# Reading a nanobody's interface with a DUF4404 protein

We start with a nanobody of 116 residues, lying against the helices and end loop of its target, a DUF4404 family protein from Actinomadura, or possibly one domain of it. Every structure and outcome here is a computer's prediction, with no experiment behind it.

Target: MTQNQQINAGPPREVEEALARVERLLDAHAGDLDEPGRARRDLADVREEADSDDPDTERMEGALTRLGRRVTGVAVLAEAVHALGTAIGVGG

Starting binder: QVQLVESGGGLVQPRGSLRLSCAASGFTFVFFTVSWYRQAPGKEREMVSTIRPLGGGTNYSDSVKGRFTISRDNAKNTVYLHMNSLKPEDTAVYYCNAEGVSPDPWGQGTQVTVSS

Predicted starting complex, target first:
Amino acid sequence: MTQNQQINAGPPREVEEALARVERLLDAHAGDLDEPGRARRDLADVREEADSDDPDTERMEGALTRLGRRVTGVAVLAEAVHALGTAIGVGG
Amino acid sequence: QVQLVESGGGLVQPRGSLRLSCAASGFTFVFFTVSWYRQAPGKEREMVSTIRPLGGGTNYSDSVKGRFTISRDNAKNTVYLHMNSLKPEDTAVYYCNAEGVSPDPWGQGTQVTVSS
């Protein structure tokens, strides 16, 4: 049962799963977006803060809001982004 | 296509209540500031209430504070305006709007008439 758990850096499992889902869906639906490169940058900003030892909640909420607006026309992706916000604790 | 549809208006007695709905399609409300406005005959459209993206909170005009409540149901992609203690001066066409959506969507409005 012993595992090396000393270097389990990164976000809680729920947040990591939500991030990974958005990343997969963004790749799958990039062709449906006006500015997929900017959406990827906003998602990277969310992941950067989520992986940080001292996350900036305001920066993360801003990046989530920008990302959500960019993907709002693709329902499954918008739902995934909202779920990510809920997992992080900034989505209502 | 981006669309807003208001509903729930009607004729109500003073001190009565109504719930207005603003249903969105083509975009997801939770990422946008959504506002209710109203326009009475011969007057300019005025802001009534606002709900900010995600958990950013709500705001109300002084004329409706304490009587109206804005809320969001994300599962239904719908914003509500709960109107209590209605007065004749609340008579107007009520519109919802989402800021930052392109093109800027407005609904067609729903008529609220408060009379004895």

Numbering runs sequentially along each chain, without an antibody scheme. In the binder's CDR1 loop, Thr28, Val30, Phe31 and Phe32 meet the target between Gly68 and His82. In CDR2, Pro53 rests on the target's Thr65, and Leu54 on its Glu61, Leu64, Val90 and Gly91. Framework residue Asn74 touches the target's His82 and hydrogen bonds to the backbone of its Gly92.

All mutations are in the binder. Each mutant is built from, and compared with, the best design so far, which we call the reference.

## 1. Positions 55 and 57

We change glycine 55 to leucine and glycine 57 to serine, both in CDR2. Gly55 only grazes the target's Glu61, and Gly57 has no lasting contact. Owing to these mutations, the predicted complex strengthens greatly, and both are carried forward.

Leu55 packs against the target's Glu61 and Val90 and makes a backbone hydrogen bond to Glu61, while Ser57 stays free. Leucine's new hydrophobic contact is the likelier cause, though the mutations arrive together.

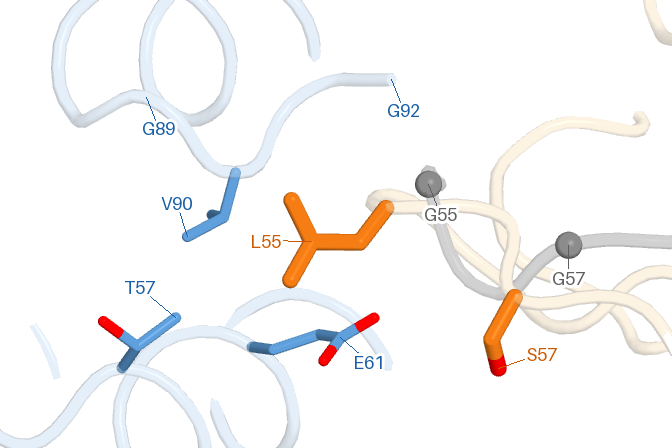
Glycine 55 to leucine and glycine 57 to serine, with old side chains gray, new ones orange, and target residues including Glu61 and Val90 blue. These views use one predicted model apiece and draw its polar contacts as dashes; the text follows the consensus of the predictions, so the two can differ.

## 2. Positions 31 and 56

Next come phenylalanine 31 to asparagine and glycine 56 to tyrosine. Phe31 nestles among the target's Gly68, Ala78, Val81 and His82, its backbone bonded to Arg69; Gly56 makes no steady contact. This form is predicted to grip the target far less tightly.

No reliable binding position emerges. Small, polar asparagine probably covers that largely nonpolar patch poorly, but the tyrosine may contribute too.

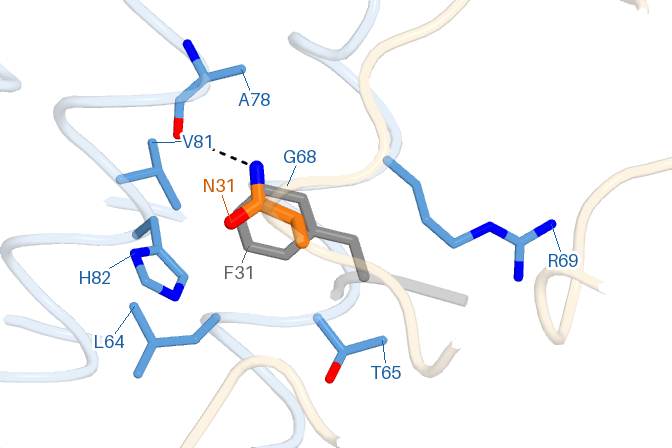
Phenylalanine 31 to asparagine, beside the target's Gly68, Ala78, Val81 and His82.

## 3. Positions 53 and 55

Now take proline 53 to glycine and leucine 55 to serine. Pro53 sits on the target's Thr65, and Leu55 on its Glu61 and Val90. The pair is likely a major setback.

Gly53 loses contact, and Ser55 keeps only the backbone bond to Glu61. The binder's Leu54 leaves Thr65 and Gly91, and its Asn74 loses the bond to Gly92. Shrinking both side chains seems to loosen the neighborhood.

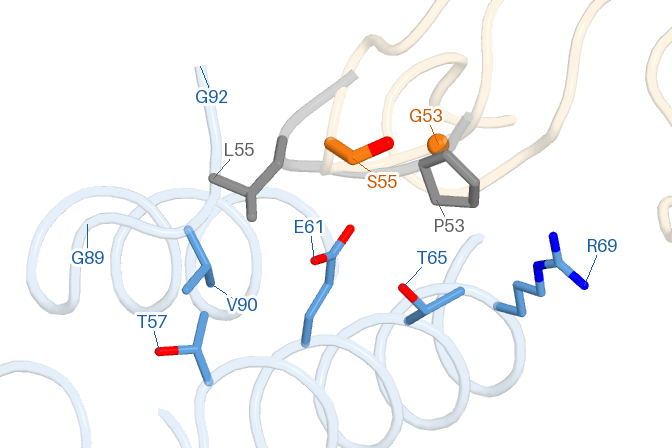
Proline 53 to glycine and leucine 55 to serine, near the target's Glu61, Thr65 and Val90.

## 4. Positions 30 and 55

Here we have valine 30 to isoleucine and leucine 55 to glycine. Val30 touches the target's His82, while Leu55 covers its Glu61 and Val90. In the prediction, this mutant engages the target much more weakly than the reference does.

Its placement is uncertain. Glycine plausibly gives up the leucine's packing, and we cannot separate that from any effect of the bulkier isoleucine.

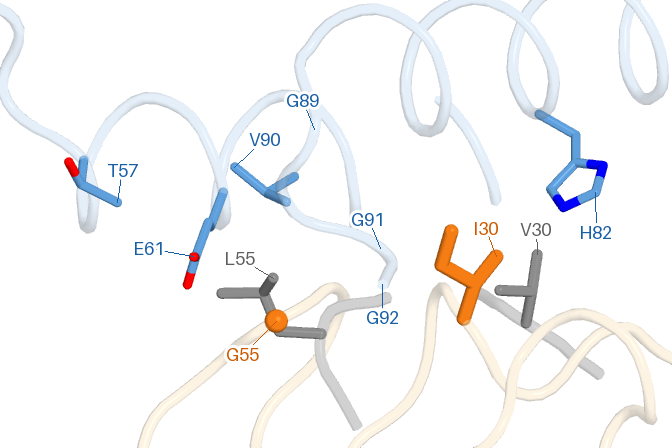
Valine 30 to isoleucine and leucine 55 to glycine, with the target's Glu61, His82 and Val90.

## 5. Positions 28 and 55

Consider threonine 28 to lysine and leucine 55 to tyrosine. Thr28 bonds through its backbone to the target's Thr72; Leu55 lies against Glu61 and Val90. With these mutations, the modelled complex weakens sharply.

Lys28 preserves the backbone bond, but Tyr55 merely brushes the target's Glu61, Val90 and Gly91. A long, flat ring may fit worse than a branched chain, although lysine could share the blame.

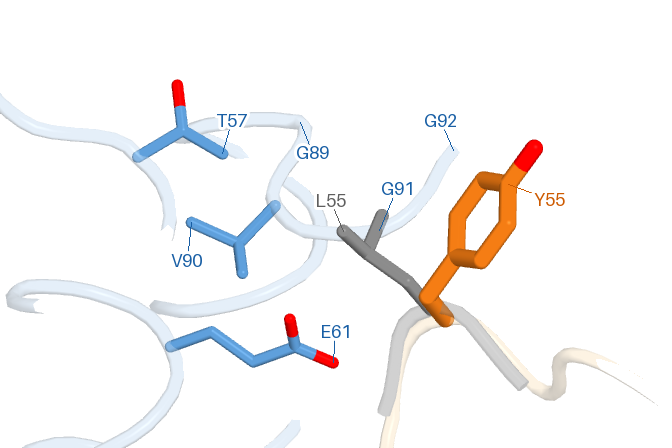
Leucine 55 to tyrosine, near the target's Glu61, Val90 and Gly91.

## 6. Positions 54 and 55

This mutant takes leucine 54 to phenylalanine and leucine 55 to serine. Leu54 contacts the target's Glu61, Leu64, Thr65 and Gly91 and bonds backbone to backbone with Gly92; Leu55 contacts Glu61 and Val90. This form is expected to hold the target far less tightly.

Phe54 keeps the packing and adds Val90, but Ser55 hardly reaches the target. Both Leu54's and Asn74's bonds to Gly92 disappear. Extra bulk at 54 apparently cannot offset these losses.

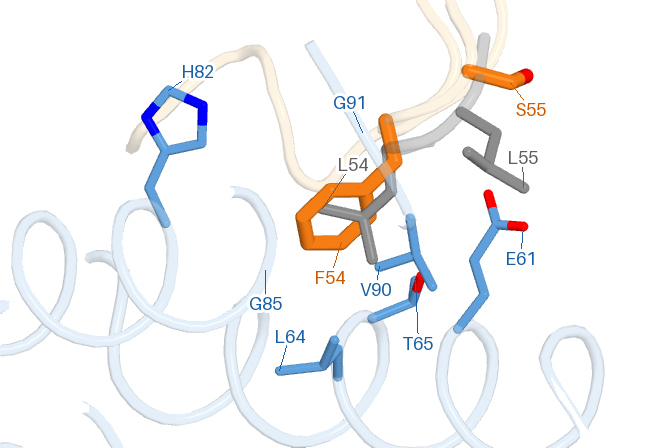
Leucine 54 to phenylalanine and leucine 55 to serine, with the target's Glu61, Leu64, Thr65 and Val90.

## 7. Position 28

We change threonine 28 to alanine in CDR1, where the binder's backbone hydrogen bonds to the target's Thr72. This mutation is likely an improvement, and it joins the reference.

Ala28 makes the same bond, which needs no threonine side chain. The contacts leave the gain itself unexplained.

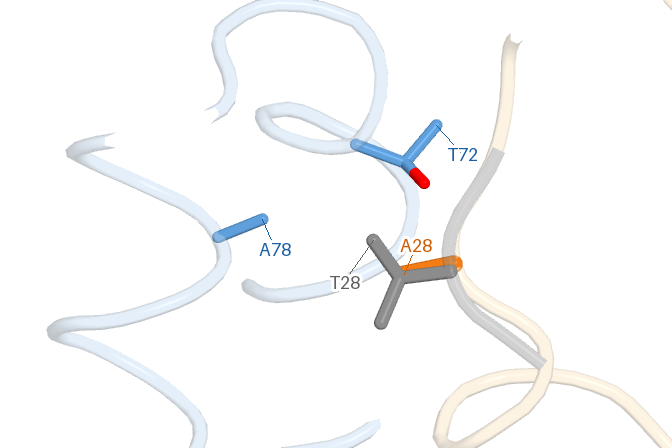
Threonine 28 to alanine, beside the target's Thr72 and Ala78.

## 8. Position 31

Now try phenylalanine 31 to tyrosine. The original ring lies against the target's Gly68, Ala78, Val81 and His82. The tyrosine mutant is predicted to engage the target much more weakly than the reference.

It finds no dependable position. Since only a hydroxyl is added, we might infer that the site lacks room or a hydrogen bonding partner for it.

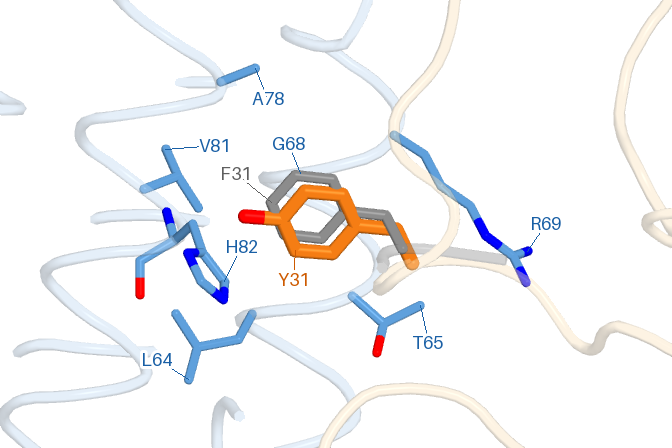
Phenylalanine 31 to tyrosine, among the target's Gly68, Ala78, Val81 and His82.

## 9. Position 31

Next is phenylalanine 31 to methionine, at that same target patch between Gly68 and His82. Owing to this mutation, the computed complex weakens severely.

The binder cannot be placed with confidence. Methionine is hydrophobic too, so greasiness alone seems insufficient; a flexible chain probably cannot reproduce the ring's broad face.

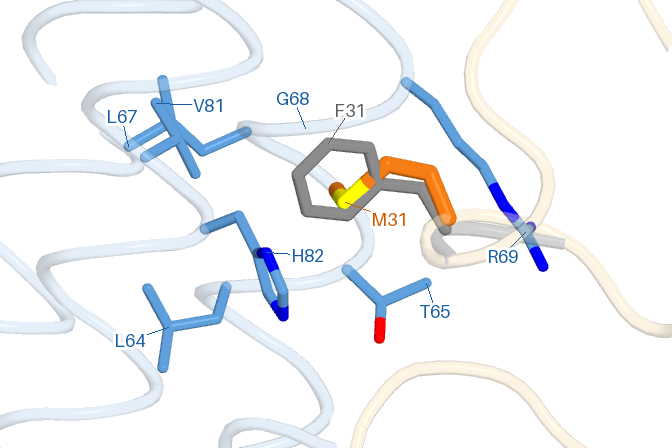
Phenylalanine 31 to methionine, laid onto the earlier design's pose, near the target's Gly68, Val81 and His82.

## 10. Position 32

We move to phenylalanine 32 to histidine. Phe32 leans on the target's Arg69 and Thr72. The histidine form is predicted to grip the target far less tightly.

No clear arrangement forms. A more polar ring may be awkward beside the arginine, but we have no contacts to check that against.

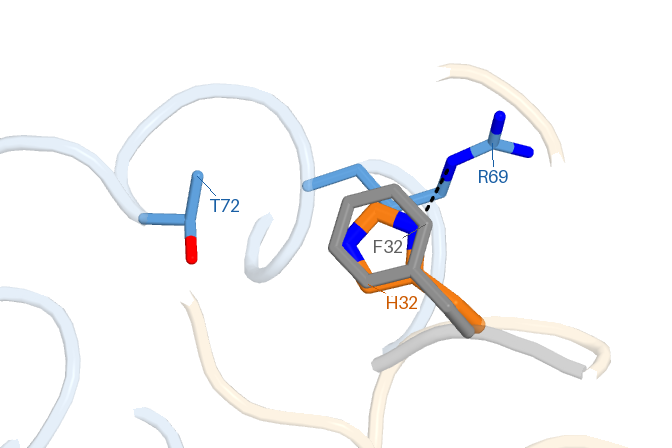
Phenylalanine 32 to histidine, with the target's Arg69 and Thr72.

## 11. Position 27

Take phenylalanine 27 to glutamate. In the reference, this CDR1 ring packs against the target's Thr72. The mutation is likely a large setback.

The prediction settles on no trustworthy complex. A charged side chain probably sacrifices the nonpolar contact, and may also disturb the loop, which an aromatic residue here often supports in antibodies.

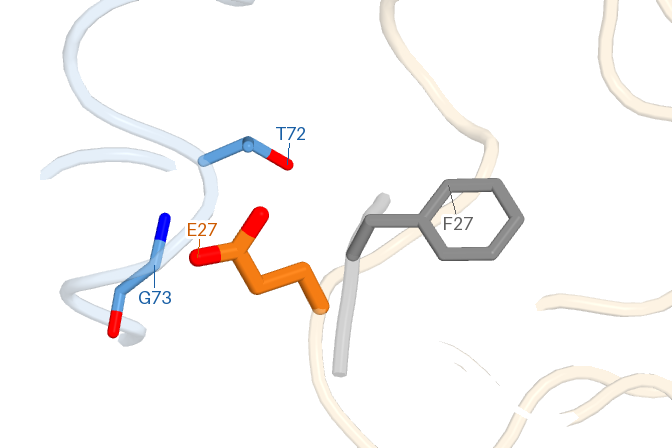
Phenylalanine 27 to glutamate, laid onto the earlier design's pose, beside the target's Thr72 and Gly73.

## 12. Position 31

Here is phenylalanine 31 to isoleucine, replacing the ring that spans the target's Gly68, Ala78, Val81 and His82. As modelled, this mutant engages the target far less strongly than the reference.

Its position is unresolved. Isoleucine is shorter and branches near the backbone. Together with asparagine, tyrosine and methionine, it suggests that the site selects for both shape and nonpolar character.

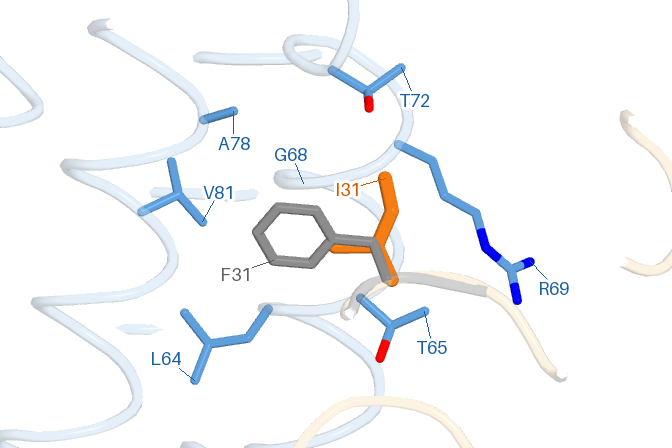
Phenylalanine 31 to isoleucine, laid onto the earlier design's pose, near the target's Gly68, Ala78 and Val81.

## 13. Positions 53 and 54

We pair proline 53 to isoleucine with leucine 54 to glutamate. Pro53 touches the target's Thr65, and Leu54 its Glu61, Leu64 and Thr65. With both mutations, the predicted complex weakens greatly.

There is no convincing placement. Glu54 would bring negative charge toward the target's Glu61, and losing proline could reshape the loop. Either might be responsible.

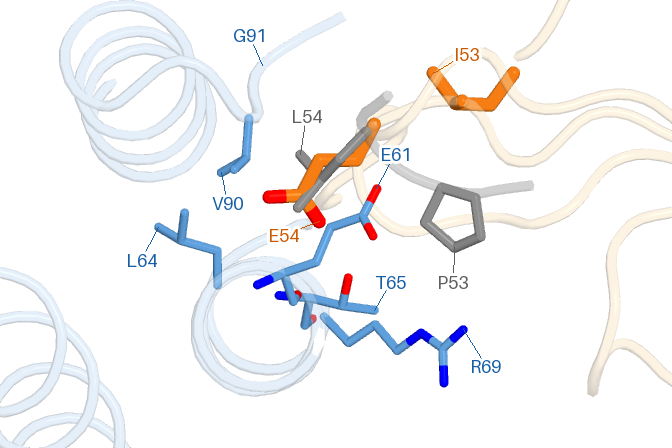
Proline 53 to isoleucine and leucine 54 to glutamate, laid onto the earlier design's pose, near the target's Glu61, Leu64 and Thr65.

## 14. Positions 29 and 32

Now come phenylalanine 29 to leucine and phenylalanine 32 to alanine. Phe29 has no steady target contact, while Phe32 rests on the target's Arg69 and Thr72. This form is predicted to grip the target more tightly, and it becomes the reference.

Leu29 stays off the target and Ala32 just skims Arg69, but the binder's Glu99, in CDR3, gains a backbone hydrogen bond to that arginine. Alanine may open space that histidine would still fill, or Leu29 may adjust the loop; neither is tested alone.

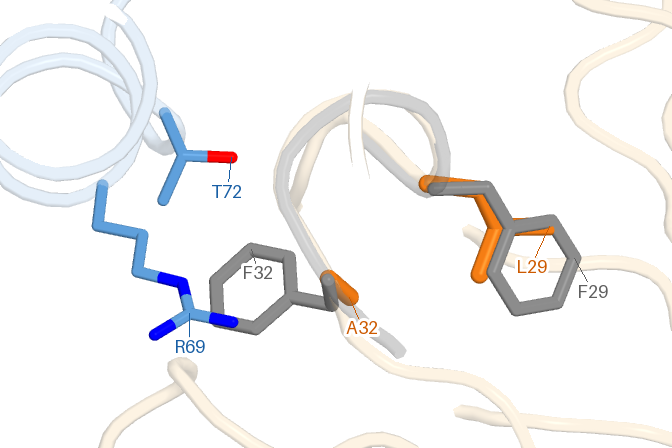
Phenylalanine 29 to leucine and phenylalanine 32 to alanine, with the target's Arg69 and Thr72.

## 15. Position 55

We change leucine 55 to aspartate, where the leucine packs against the target's Glu61 and Val90. This mutation is likely a serious setback.

No well-defined complex appears. Aspartate would offer Val90 little nonpolar surface and could repel Glu61. With glycine, serine and tyrosine in mind, a branched hydrocarbon seems to suit this spot best.

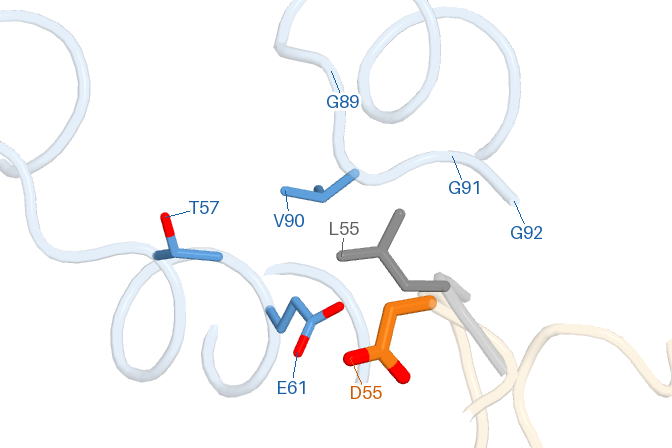
Leucine 55 to aspartate, laid onto the earlier design's pose, near the target's Glu61 and Val90.

## 16. Positions 32 and 33

Consider alanine 32 to glutamate and threonine 33 to glutamate. Ala32 lightly touches the target's Arg69, and Thr33 hydrogen bonds to it. This mutant is expected to engage the target much less strongly than the reference.

Glu32 packs against Arg69 and forms a salt bridge, and the binder's Leu55 gains a backbone bond with the target's Val90. Yet Glu33 scarcely reaches Arg69, the binder's Glu99 loses its bond there, and Phe27 leaves the target's Thr72. The new charge pair apparently cannot repay the disruption.

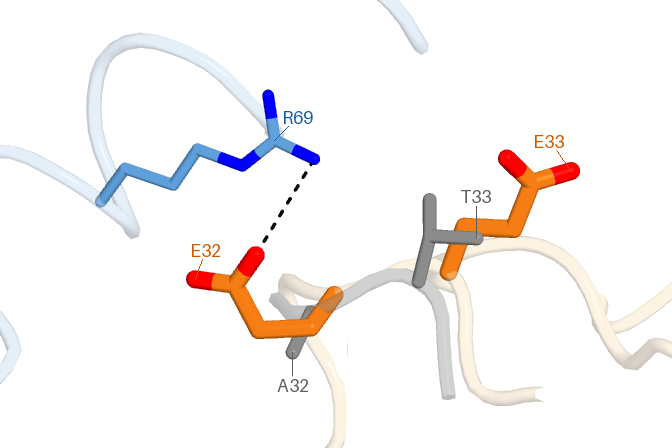
Alanine 32 to glutamate and threonine 33 to glutamate, around the target's Arg69.

## 17. Positions 31 and 53

This mutant combines phenylalanine 31 to tyrosine with proline 53 to leucine. Phe31 occupies the target patch around Val81, and Pro53 meets the target's Thr65. Owing to the pair, the modelled complex weakens drastically.

The binder has no secure position. Tyrosine alone did similar damage earlier, so we learn little about the leucine.

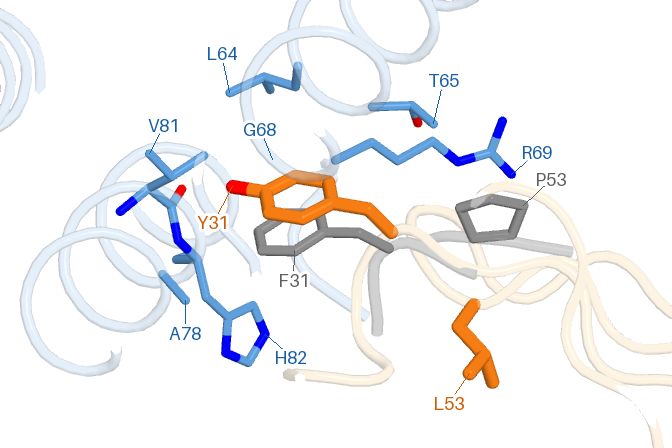
Phenylalanine 31 to tyrosine and proline 53 to leucine, laid onto the earlier design's pose, with the target's Thr65, Val81 and His82.

## 18. Position 53

We try proline 53 to glycine by itself, removing the ring that rests on the target's Thr65. The glycine form is predicted to grip the target far less tightly.

Its placement is unreliable, and here one mutation accounts for that. Proline restrains the backbone whereas glycine frees it, so CDR2 probably loses both a contact and its shape.

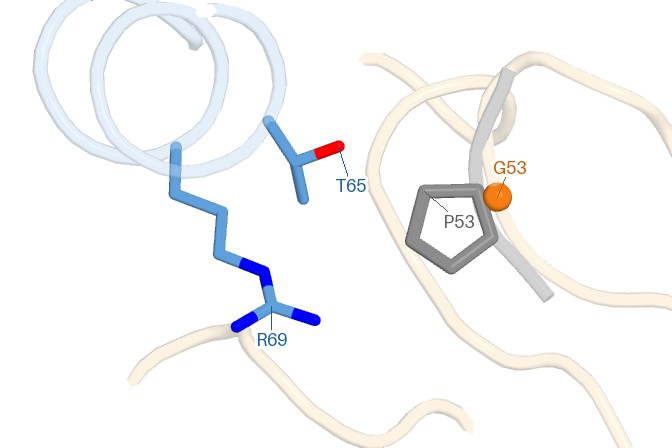
Proline 53 to glycine, beside the target's Thr65 and Arg69.

## 19. Positions 53 and 54

Take proline 53 to serine and leucine 54 to serine. Pro53 contacts the target's Thr65, and Leu54 its Glu61 and Leu64. These mutations are likely a major setback.

No credible complex results. Two small polar residues presumably strip away nonpolar packing and loop stiffness, though their shares cannot be separated.

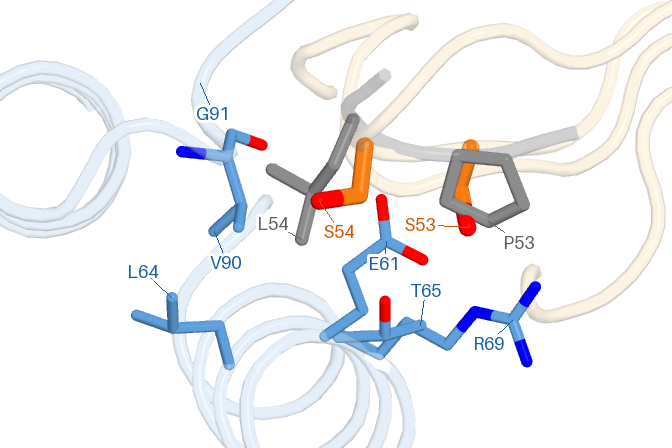
Proline 53 to serine and leucine 54 to serine, laid onto the earlier design's pose, near the target's Glu61, Leu64 and Thr65.

## What this target wants

The best design is mutant 14, which carries Ala28, Leu29, Ala32, Leu55 and Ser57. Its interface is confidently modelled, and its predicted binding is far better than the starting design's.

Final binder: QVQLVESGGGLVQPRGSLRLSCAASGFALVFATVSWYRQAPGKEREMVSTIRPLLGSTNYSDSVKGRFTISRDNAKNTVYLHMNSLKPEDTAVYYCNAEGVSPDPWGQGTQVTVSS

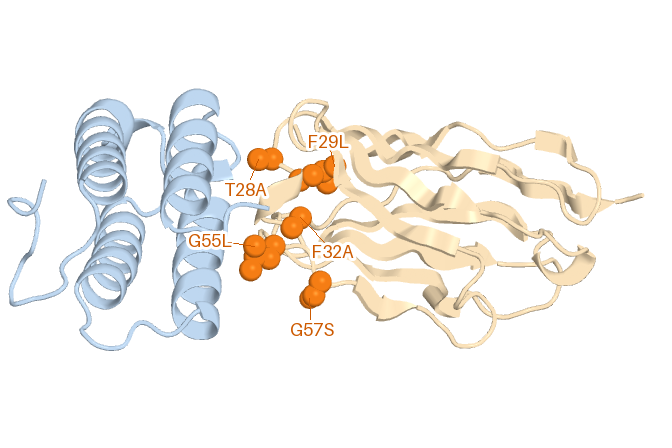
The whole final complex, with the target pale blue, the binder pale orange, and side chains that differ from the start as orange spheres.

The predictions favor a binder that covers two patches with well-fitted nonpolar side chains. In CDR1, they favor phenylalanine at 31, against the target's Gly68, Ala78, Val81 and His82, with Phe27 on the target's Thr72. In CDR2, they favor Pro53 on the target's Thr65, Leu54 on its Glu61 and Leu64, and Leu55 on its Glu61 and Val90, although position 54 is never changed alone.

Around these, the favored design has small alanines at 28 and 32, the latter alongside Leu29. Its Thr33 and the backbones of Phe31 and Glu99 hydrogen bond to the target's Arg69. Its Val30 and Asn74 touch the target's His82, and Asn74 also bonds to Gly92.

The predictions disfavor even close substitutes for Phe31, glycine at 53, histidine at 32, and acidic residues at 27 or beside the target's Glu61. They also argue against pairing glutamates at 32 and 33, where a salt bridge comes with the loss of neighboring contacts.